# Substitutions in a nanobody directed at Altered inheritance of mitochondria protein 1

The nanobody covered a largely nonpolar helical patch, bordered by loops and basic side chains, on Altered inheritance of mitochondria protein 1 from Hypocreales. All structures and changes in binding were computed by structure prediction, and none was measured experimentally.

Target sequence: MLSAIYRPRTLLLTRRAPIPPPRRPYTAPPRPQPSPPETPSMSPAEESIAERLRRVLHPTELLVRDVSGGCGSMYAIDIASPAFRGASILKQQRMVNAALGDVMRGWHGLQLNTRVSE

Starting nanobody: QVQLVESGGGLVQAGGSLRLSCGASGTIDDILNMGWYRQASGKQRELVASIISKDSTIYADSVKGRFTISRDNAKNTVYLQMNSLKPEDTAVYYCKAVLLRGDSIEEYWGQGTQVTVSS

Co-folded model of the target and the binder:
């Protein structure tokens, strides 16, 4: 159990980390390099939240993600809306919180980014 | 506490025009948007147009180029100019205002005005 504690910044010069002592090669061919992870479709809960925000704030860009591993208790929201024009960042956040209303009652956290859009 | 009063509906022949008006009165704080929705018989209510400012408007695809929403902020009034009307535009048209009241969103609806487009 020797630790693989190679700190990333220190290890840039070791892009070709040594492979452990040889073992028998696999008989299976190498898999193709995977594509970057695709953004998954929104869950019913995420879509319900998004539809609520769409109805109230008419955003030009909107991303809603459950970041609690599917528990529905922490969300990340990125929203751009023309309704935010002339509003301070604090007011923009209050507008989103108001639009969410009772839906947030059981949440343990919210990562919220707001932007003015055209 | 807020009342929306629509006017301007009626019967018109295809190709004609109507202008709807909706005035908001009462305790008007922060209006986030105003707009028009319509509901044809047997169908769901749908957005027609919504306005936040003169440079920020949203239209349903079915009305783009024919309808124009505008807003007079001094009078808290929203207008819908409807040109080149088609029988498919026949519906009850509802005004909607969305307000931020303290920490809450409040939505207010008018009573609706009938628009009937005959062929």
């Amino acid at each position: 159990m020797l630790s693989a504690i190679y700190r990333p910044r220190t290890l840039l010069l070791t892009r070709r980390a040594p492979i452990p002592p040889p073992r028998r090669p696999y008989t299976a061919p190498p898999r193709p390099q995977p594509s970057p992870p695709e953004t998954p479709s929104m869950s019913p809960a995420e879509e319900s939240i998004a539809e609520r925000l769409r109805r109230v704030l008419h955003p030009t860009e909107l991303l809603v993600r459950d970041v609690s591993g599917g528990c529905g208790s922490m969300y990340a929201i990125d929203i751009a809306s023309p309704a935010f024009r002339g509003a301070s960042i604090l007011k923009q956040q209050r507008m989103v919180n108001a639009a969410l209303g009772d839906v947030m009652r059981g949440w343990h956290g919210l990562q919220l980014n707001t932007r003015v859009s055209e | 506490q807020v009342q929306l009063v629509e006017s301007g509906g009626g019967l018109v022949q295809a190709g004609g025009s109507l202008r709807l008006s909706c005035g908001a009165s009462g305790t008007i704080d922060d209006i986030l948007n105003m707009g028009w929705y319509r509901q044809a018989s047997g169908k769901q209510r749908e957005l027609v147009a919504s306005i936040i400012s003169k440079d920020s408007t949203i239209y349903a695809d079915s009305v783009k180029g024919r309808f124009t929403i505008s807003r007079d902020n001094a009078k808290n009034t929203v207008y819908l100019q409807m040109n080149s009307l088609k029988p498919e535009d026949t519906a009850v048209y509802y005004c909607k205002a969305v307000l931020l009241r303290g920490d809450s969103i409040e939505e207010y609806w008018g009573q609706g005005t009938q628009v009937t487009v005959s062929s």

Numbering is sequential along each chain and follows no antibody scheme; residues belong to the nanobody unless marked as the target's. Initially, L32 and L100 lay against target M95, I105 against target V56, A98 and A99, and CDR2 against target H58, P82 and A83. Each step was applied to the running best and compared with it.

1. D30→Q + L32→M, both in CDR1, decreased predicted affinity. M32 reached target L57 as well as M95, and N33 gained a hydrogen bond to the backbone of target R55. Neutral Q30, however, lost the salt bridge to target K91, which may have outweighed these gains.

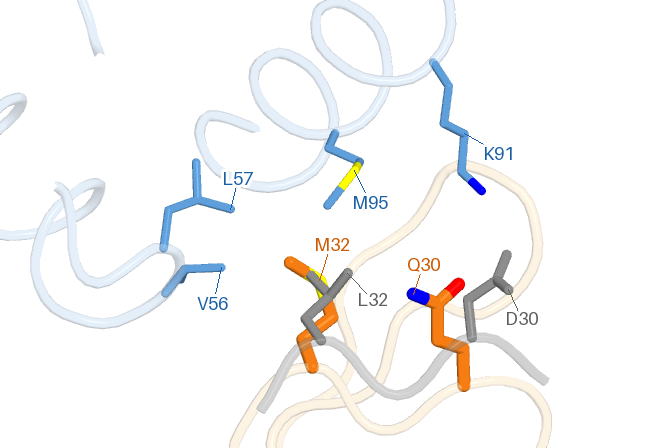
D30→Q + L32→M near target V56, L57, K91 and M95, with old side chains gray, new ones orange and target residues blue. Only one of the repeated predictions is pictured each time, with dashes for its possible hydrogen bonds; the text follows the consensus of the predictions, so the two can differ.

2. S104→A in CDR3 left predicted affinity essentially unchanged and was not retained. Both side chains only grazed target A98, suggesting that the hydroxyl contributed little.

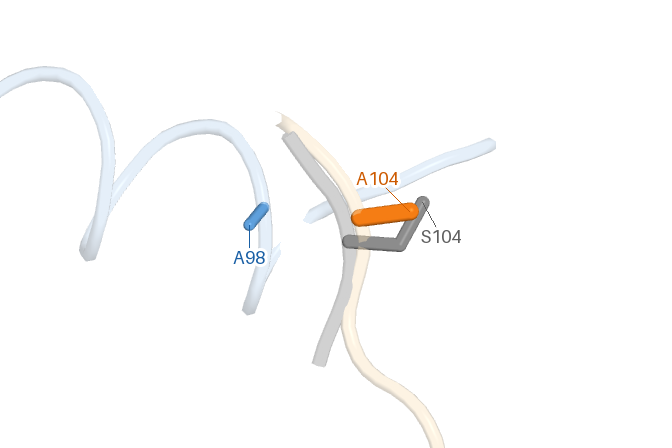
S104→A beside target A98.

3. L32→F + L100→F + I105→V lowered predicted affinity. F32 and F100 kept target M95 and added target L57 and A98, respectively, while V105 preserved isoleucine's contacts. The nanobody shifted, perhaps to accommodate the rings, and lost the S50 hydrogen bond to target H58, the S56 contact with target P82 and the D103 salt bridge to target R94.

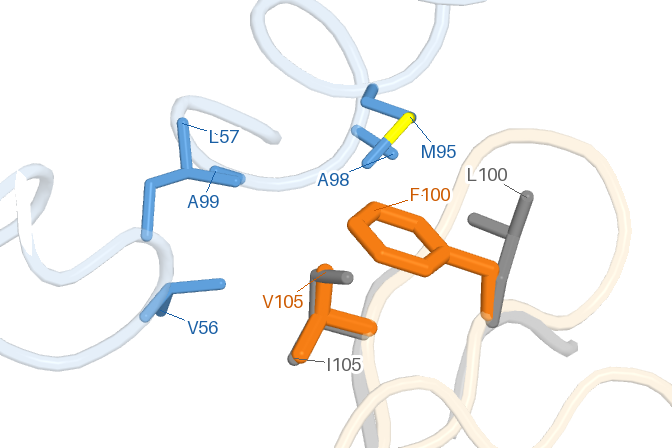
L100→F + I105→V near target V56, L57, M95, A98 and A99, with the old binder superposed on the new pose.

4. N33→D + I52→L made little difference to predicted affinity and was set aside. Position 33 exchanged a hydrogen bond to the backbone of target V56 for one to target H58, while L52 still covered target P82 and A83. New K54 contacts with target R85 and G86 may have offset the loss of the S50 hydrogen bond and S56 packing.

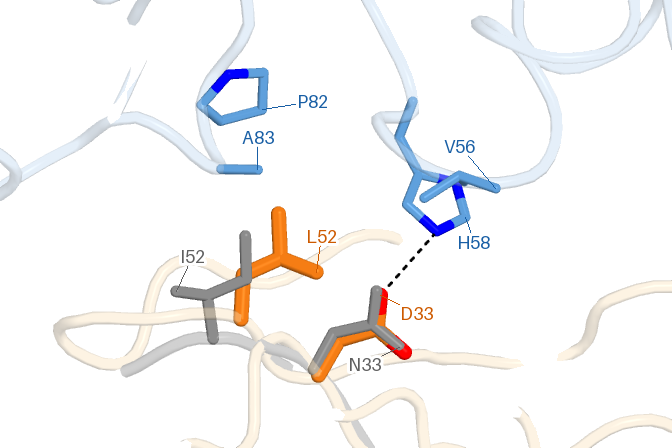
N33→D + I52→L near target V56, H58, P82 and A83, with the old binder superposed on the new pose.

5. K54→M in CDR2 increased predicted affinity and entered the running best. Neither residue touched the target consistently, and the S50 hydrogen bond to target H58 and the I105 contact with target A99 disappeared. The contacts did not explain the gain.

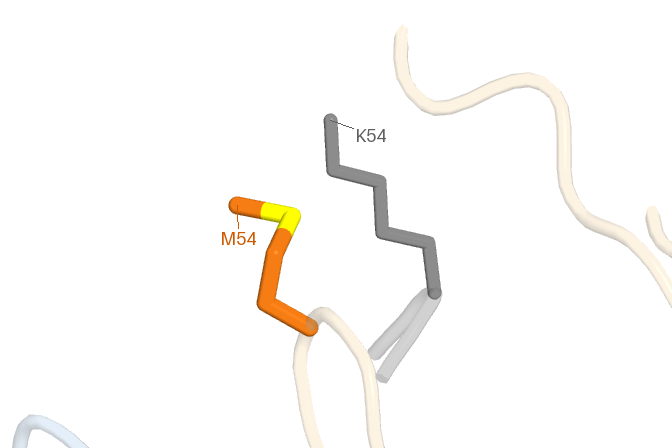
K54→M, with the old binder superposed on the new pose and no target residue close enough to draw.

6. With N33→D + D55→V, predicted affinity fell sharply. D33 again bonded to target H58 instead of the target V56 backbone, V55 pressed against target R85, and S53 gained target A83. Since N33→D had been tolerated in step 4, removing a negative charge near the arginine was a plausible cause, though not an isolated one.

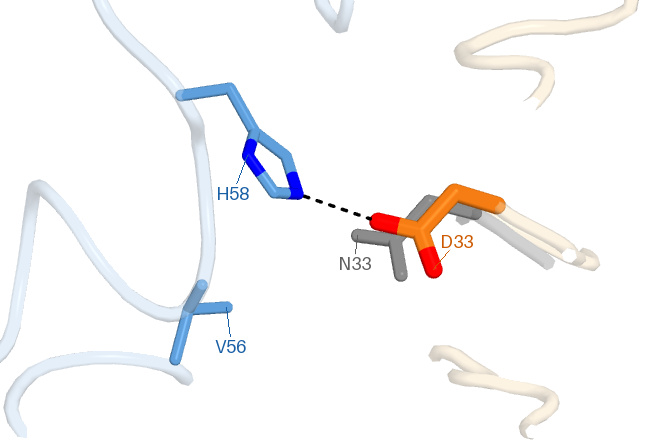
N33→D beside target V56 and H58.

7. N33→L + G102→K + I105→V produced a large decrease in predicted affinity. L33 rested on target H58, but its side chain could not hydrogen-bond to target V56. K102 kept the backbone bond to target R94, yet D103 lost its salt bridge there, possibly disturbed by the added positive charge. V105 gained target A99 and a backbone bond to target A98, evidently too little to compensate.

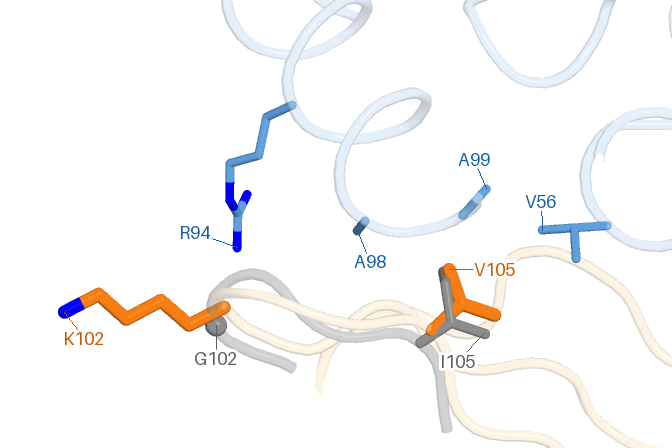
G102→K + I105→V near target V56, R94, A98 and A99.

8. I31→L + M54→R raised predicted affinity, and both substitutions were carried forward. Neither position held a stable target contact before or after. The effect may have been indirect, as N33 now leaned on target H58 and I105 regained target A99.

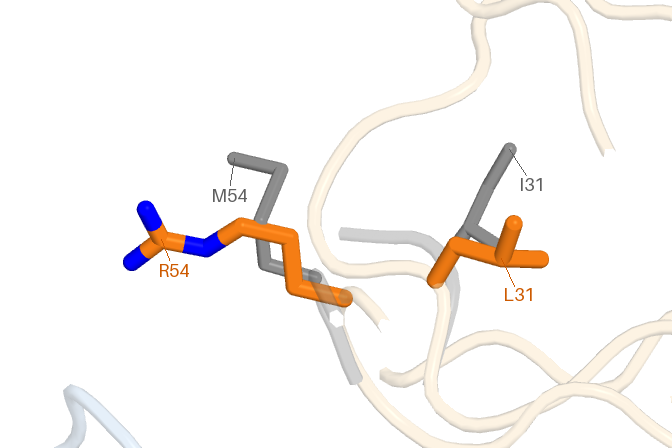
I31→L + M54→R, with no target residue close enough to draw.

9. After N33→P + I52→V, predicted affinity dropped steeply, and the nanobody could not be placed reliably. N33 had bonded to the target V56 backbone, and I52 had covered target H58, P82 and A83. Proline cannot donate a hydrogen bond and restricts the backbone, so it may have disrupted CDR1.

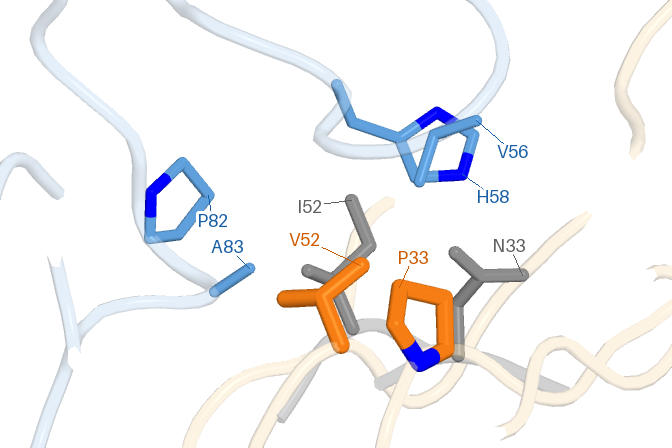
N33→P + I52→V with target V56, H58, P82 and A83.

10. S56→Y + L100→W greatly decreased predicted affinity. Y56 lay against target P82 and R85 but lacked serine's hydrogen bond to the latter. W100 packed against target K91, R94 and M95, which leucine had only brushed, while the D30 salt bridge and G102 backbone bond were lost. The added bulk apparently displaced useful polar interactions.

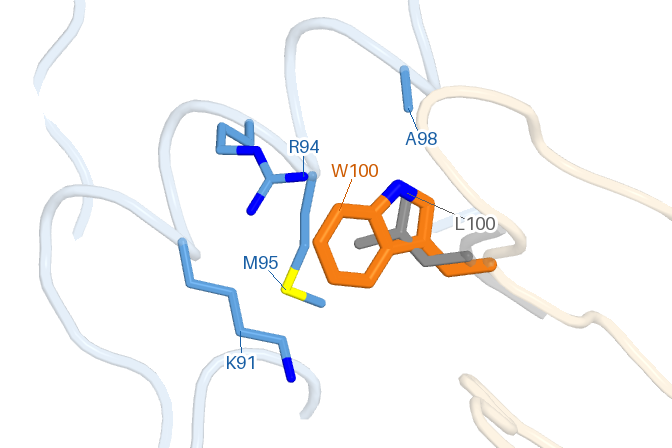
L100→W near target K91, R94, M95 and A98.

11. S53→G + S104→T + I105→V increased predicted affinity, giving a new running best. G53 eased away from target A83, T104 still only skimmed target A98, and V105 kept target V56, A98 and A99. These contacts offered no clear explanation, and no single substitution could be credited.

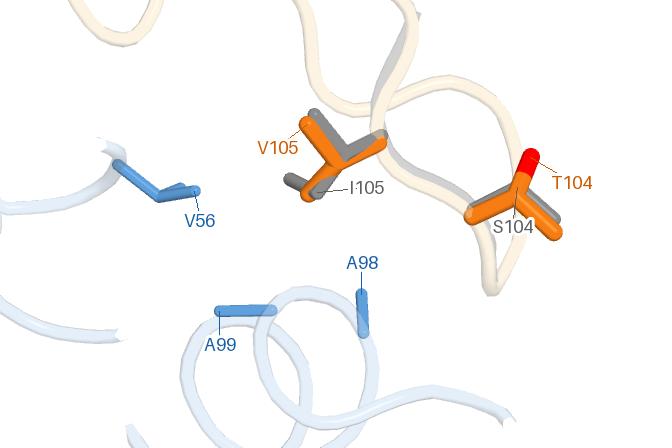
S104→T + I105→V near target V56, A98 and A99.

12. L32→I + I58→V + V105→F reduced predicted affinity. I32 and V58 kept their respective partners, target M95 and H58, and F105 extended to target M95, but N33 no longer packed against target H58. The altered shapes may have fitted less well despite remaining hydrophobic.

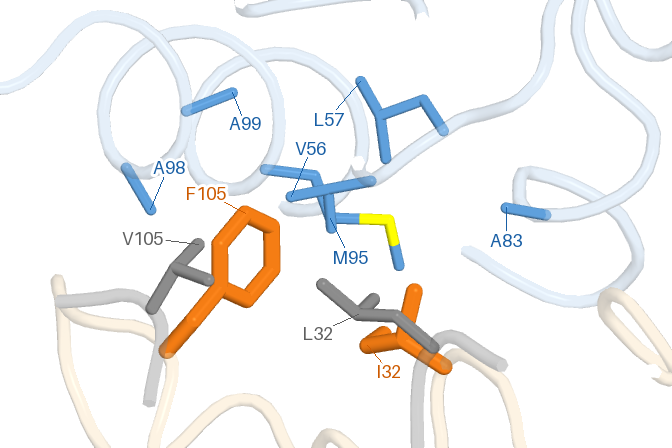
L32→I + V105→F near target V56, L57, A83, M95, A98 and A99.

13. E107→R in CDR3 caused a large fall in predicted affinity and left no dependable binding orientation. Although E107 had only lightly touched target R55, reversing its charge probably replaced attraction with repulsion.

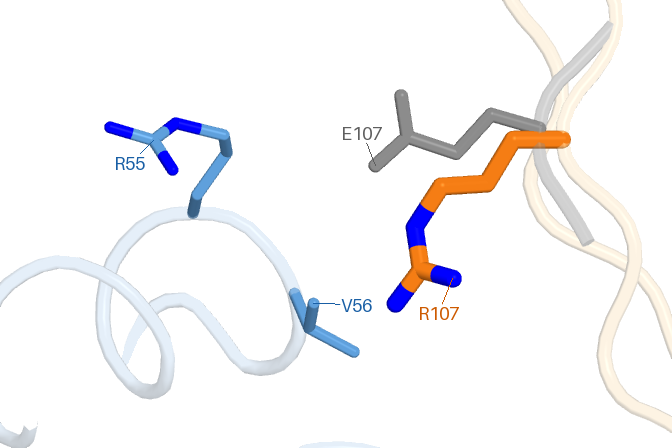
E107→R near target R55 and V56, with the variant superposed on the earlier pose.

14. With D30→V + L32→D + D103→R, predicted affinity decreased greatly. The salt bridges to target K91 and R94 vanished, as did position 32's packing against target M95, and R103 merely grazed target D102 and R105. The nanobody shifted, separating I52 from target P82 and V105 from target A98 and breaking a salt bridge between D55 and target R85. Removing acids from a basic rim while placing one by the nonpolar patch probably mismatched both surfaces.

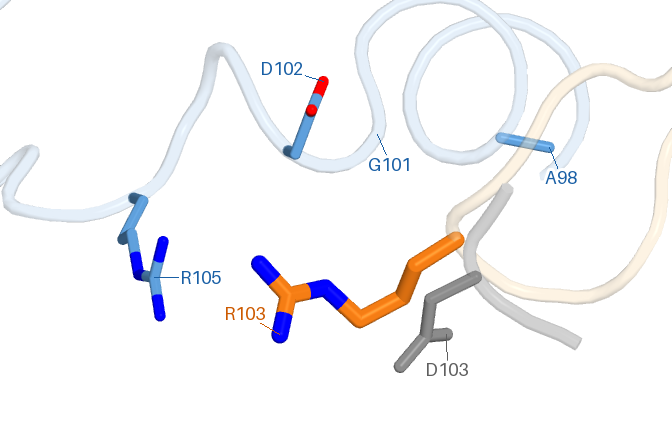
D103→R near target A98, G101, D102 and R105, with the old binder superposed on the new pose.

15. I52→V held predicted affinity about level and was not kept. The smaller valine still reached target H58, P82 and A83. This tolerance pointed to proline as the likelier cause of the decrease in step 9.

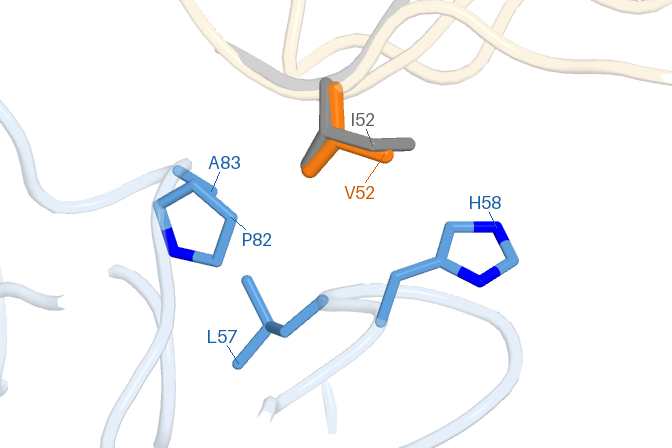
I52→V near target L57, H58, P82 and A83.

16. L32→W + K96→H increased predicted affinity, and both were retained. The broad indole of W32 spanned target V56, L57 and M95, where leucine had covered only the last. H96, like lysine, scarcely met target R55, but being mostly neutral it may have eased repulsion. At target H58, framework L47 and a hydrogen-bonded S50 took over from I58. The D30 salt bridge to target K91 was lost, so it was not indispensable.

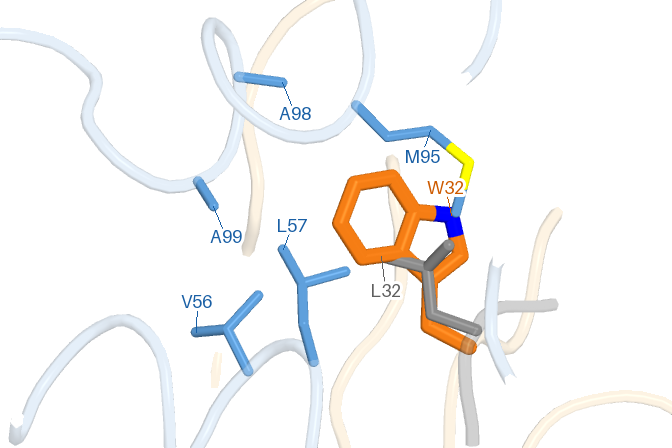
L32→W near target V56, L57, M95, A98 and A99.

The design from step 16 was the best overall, with predicted affinity far above that of the starting nanobody and a confidently modelled interface. It carried I31→L + L32→W + S53→G + K54→R + K96→H + S104→T + I105→V.

Final nanobody: QVQLVESGGGLVQAGGSLRLSCGASGTIDDLWNMGWYRQASGKQRELVASIIGRDSTIYADSVKGRFTISRDNAKNTVYLQMNSLKPEDTAVYYCHAVLLRGDTVEEYWGQGTQVTVSS

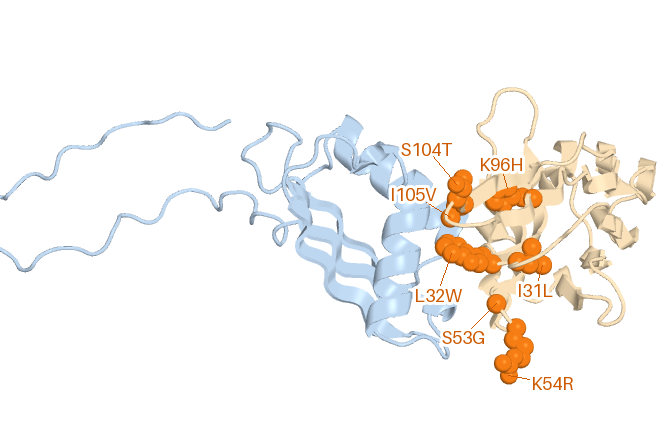
The final complex, with the target pale blue, the nanobody pale orange and side chains that differ from the start as orange spheres.

Overall, the predictions favored hydrophobic cover for the target's helical patch: W32 over target V56, L57 and M95, V98 against target V56, and a compact aliphatic residue at 105 over target V56, A98 and A99. Isoleucine or valine at 52 suited target P82 and A83. Asparagine at 33 bonded to the target V56 backbone and joined L47, S50 and I52 around target H58.

At the rim, the predictions favored acidic and polar partners for arginines, with E107 facing target R55, and D55 and S56 facing target R85. They disfavored charge reversal at 107, the only loss traced to a single substitution. Combinations that removed the acids at 30, 55 or 103, placed leucine or proline at 33, or put aromatic rings at 56, 100 or 105 also fared poorly. Extra packing alone did not reliably increase predicted affinity.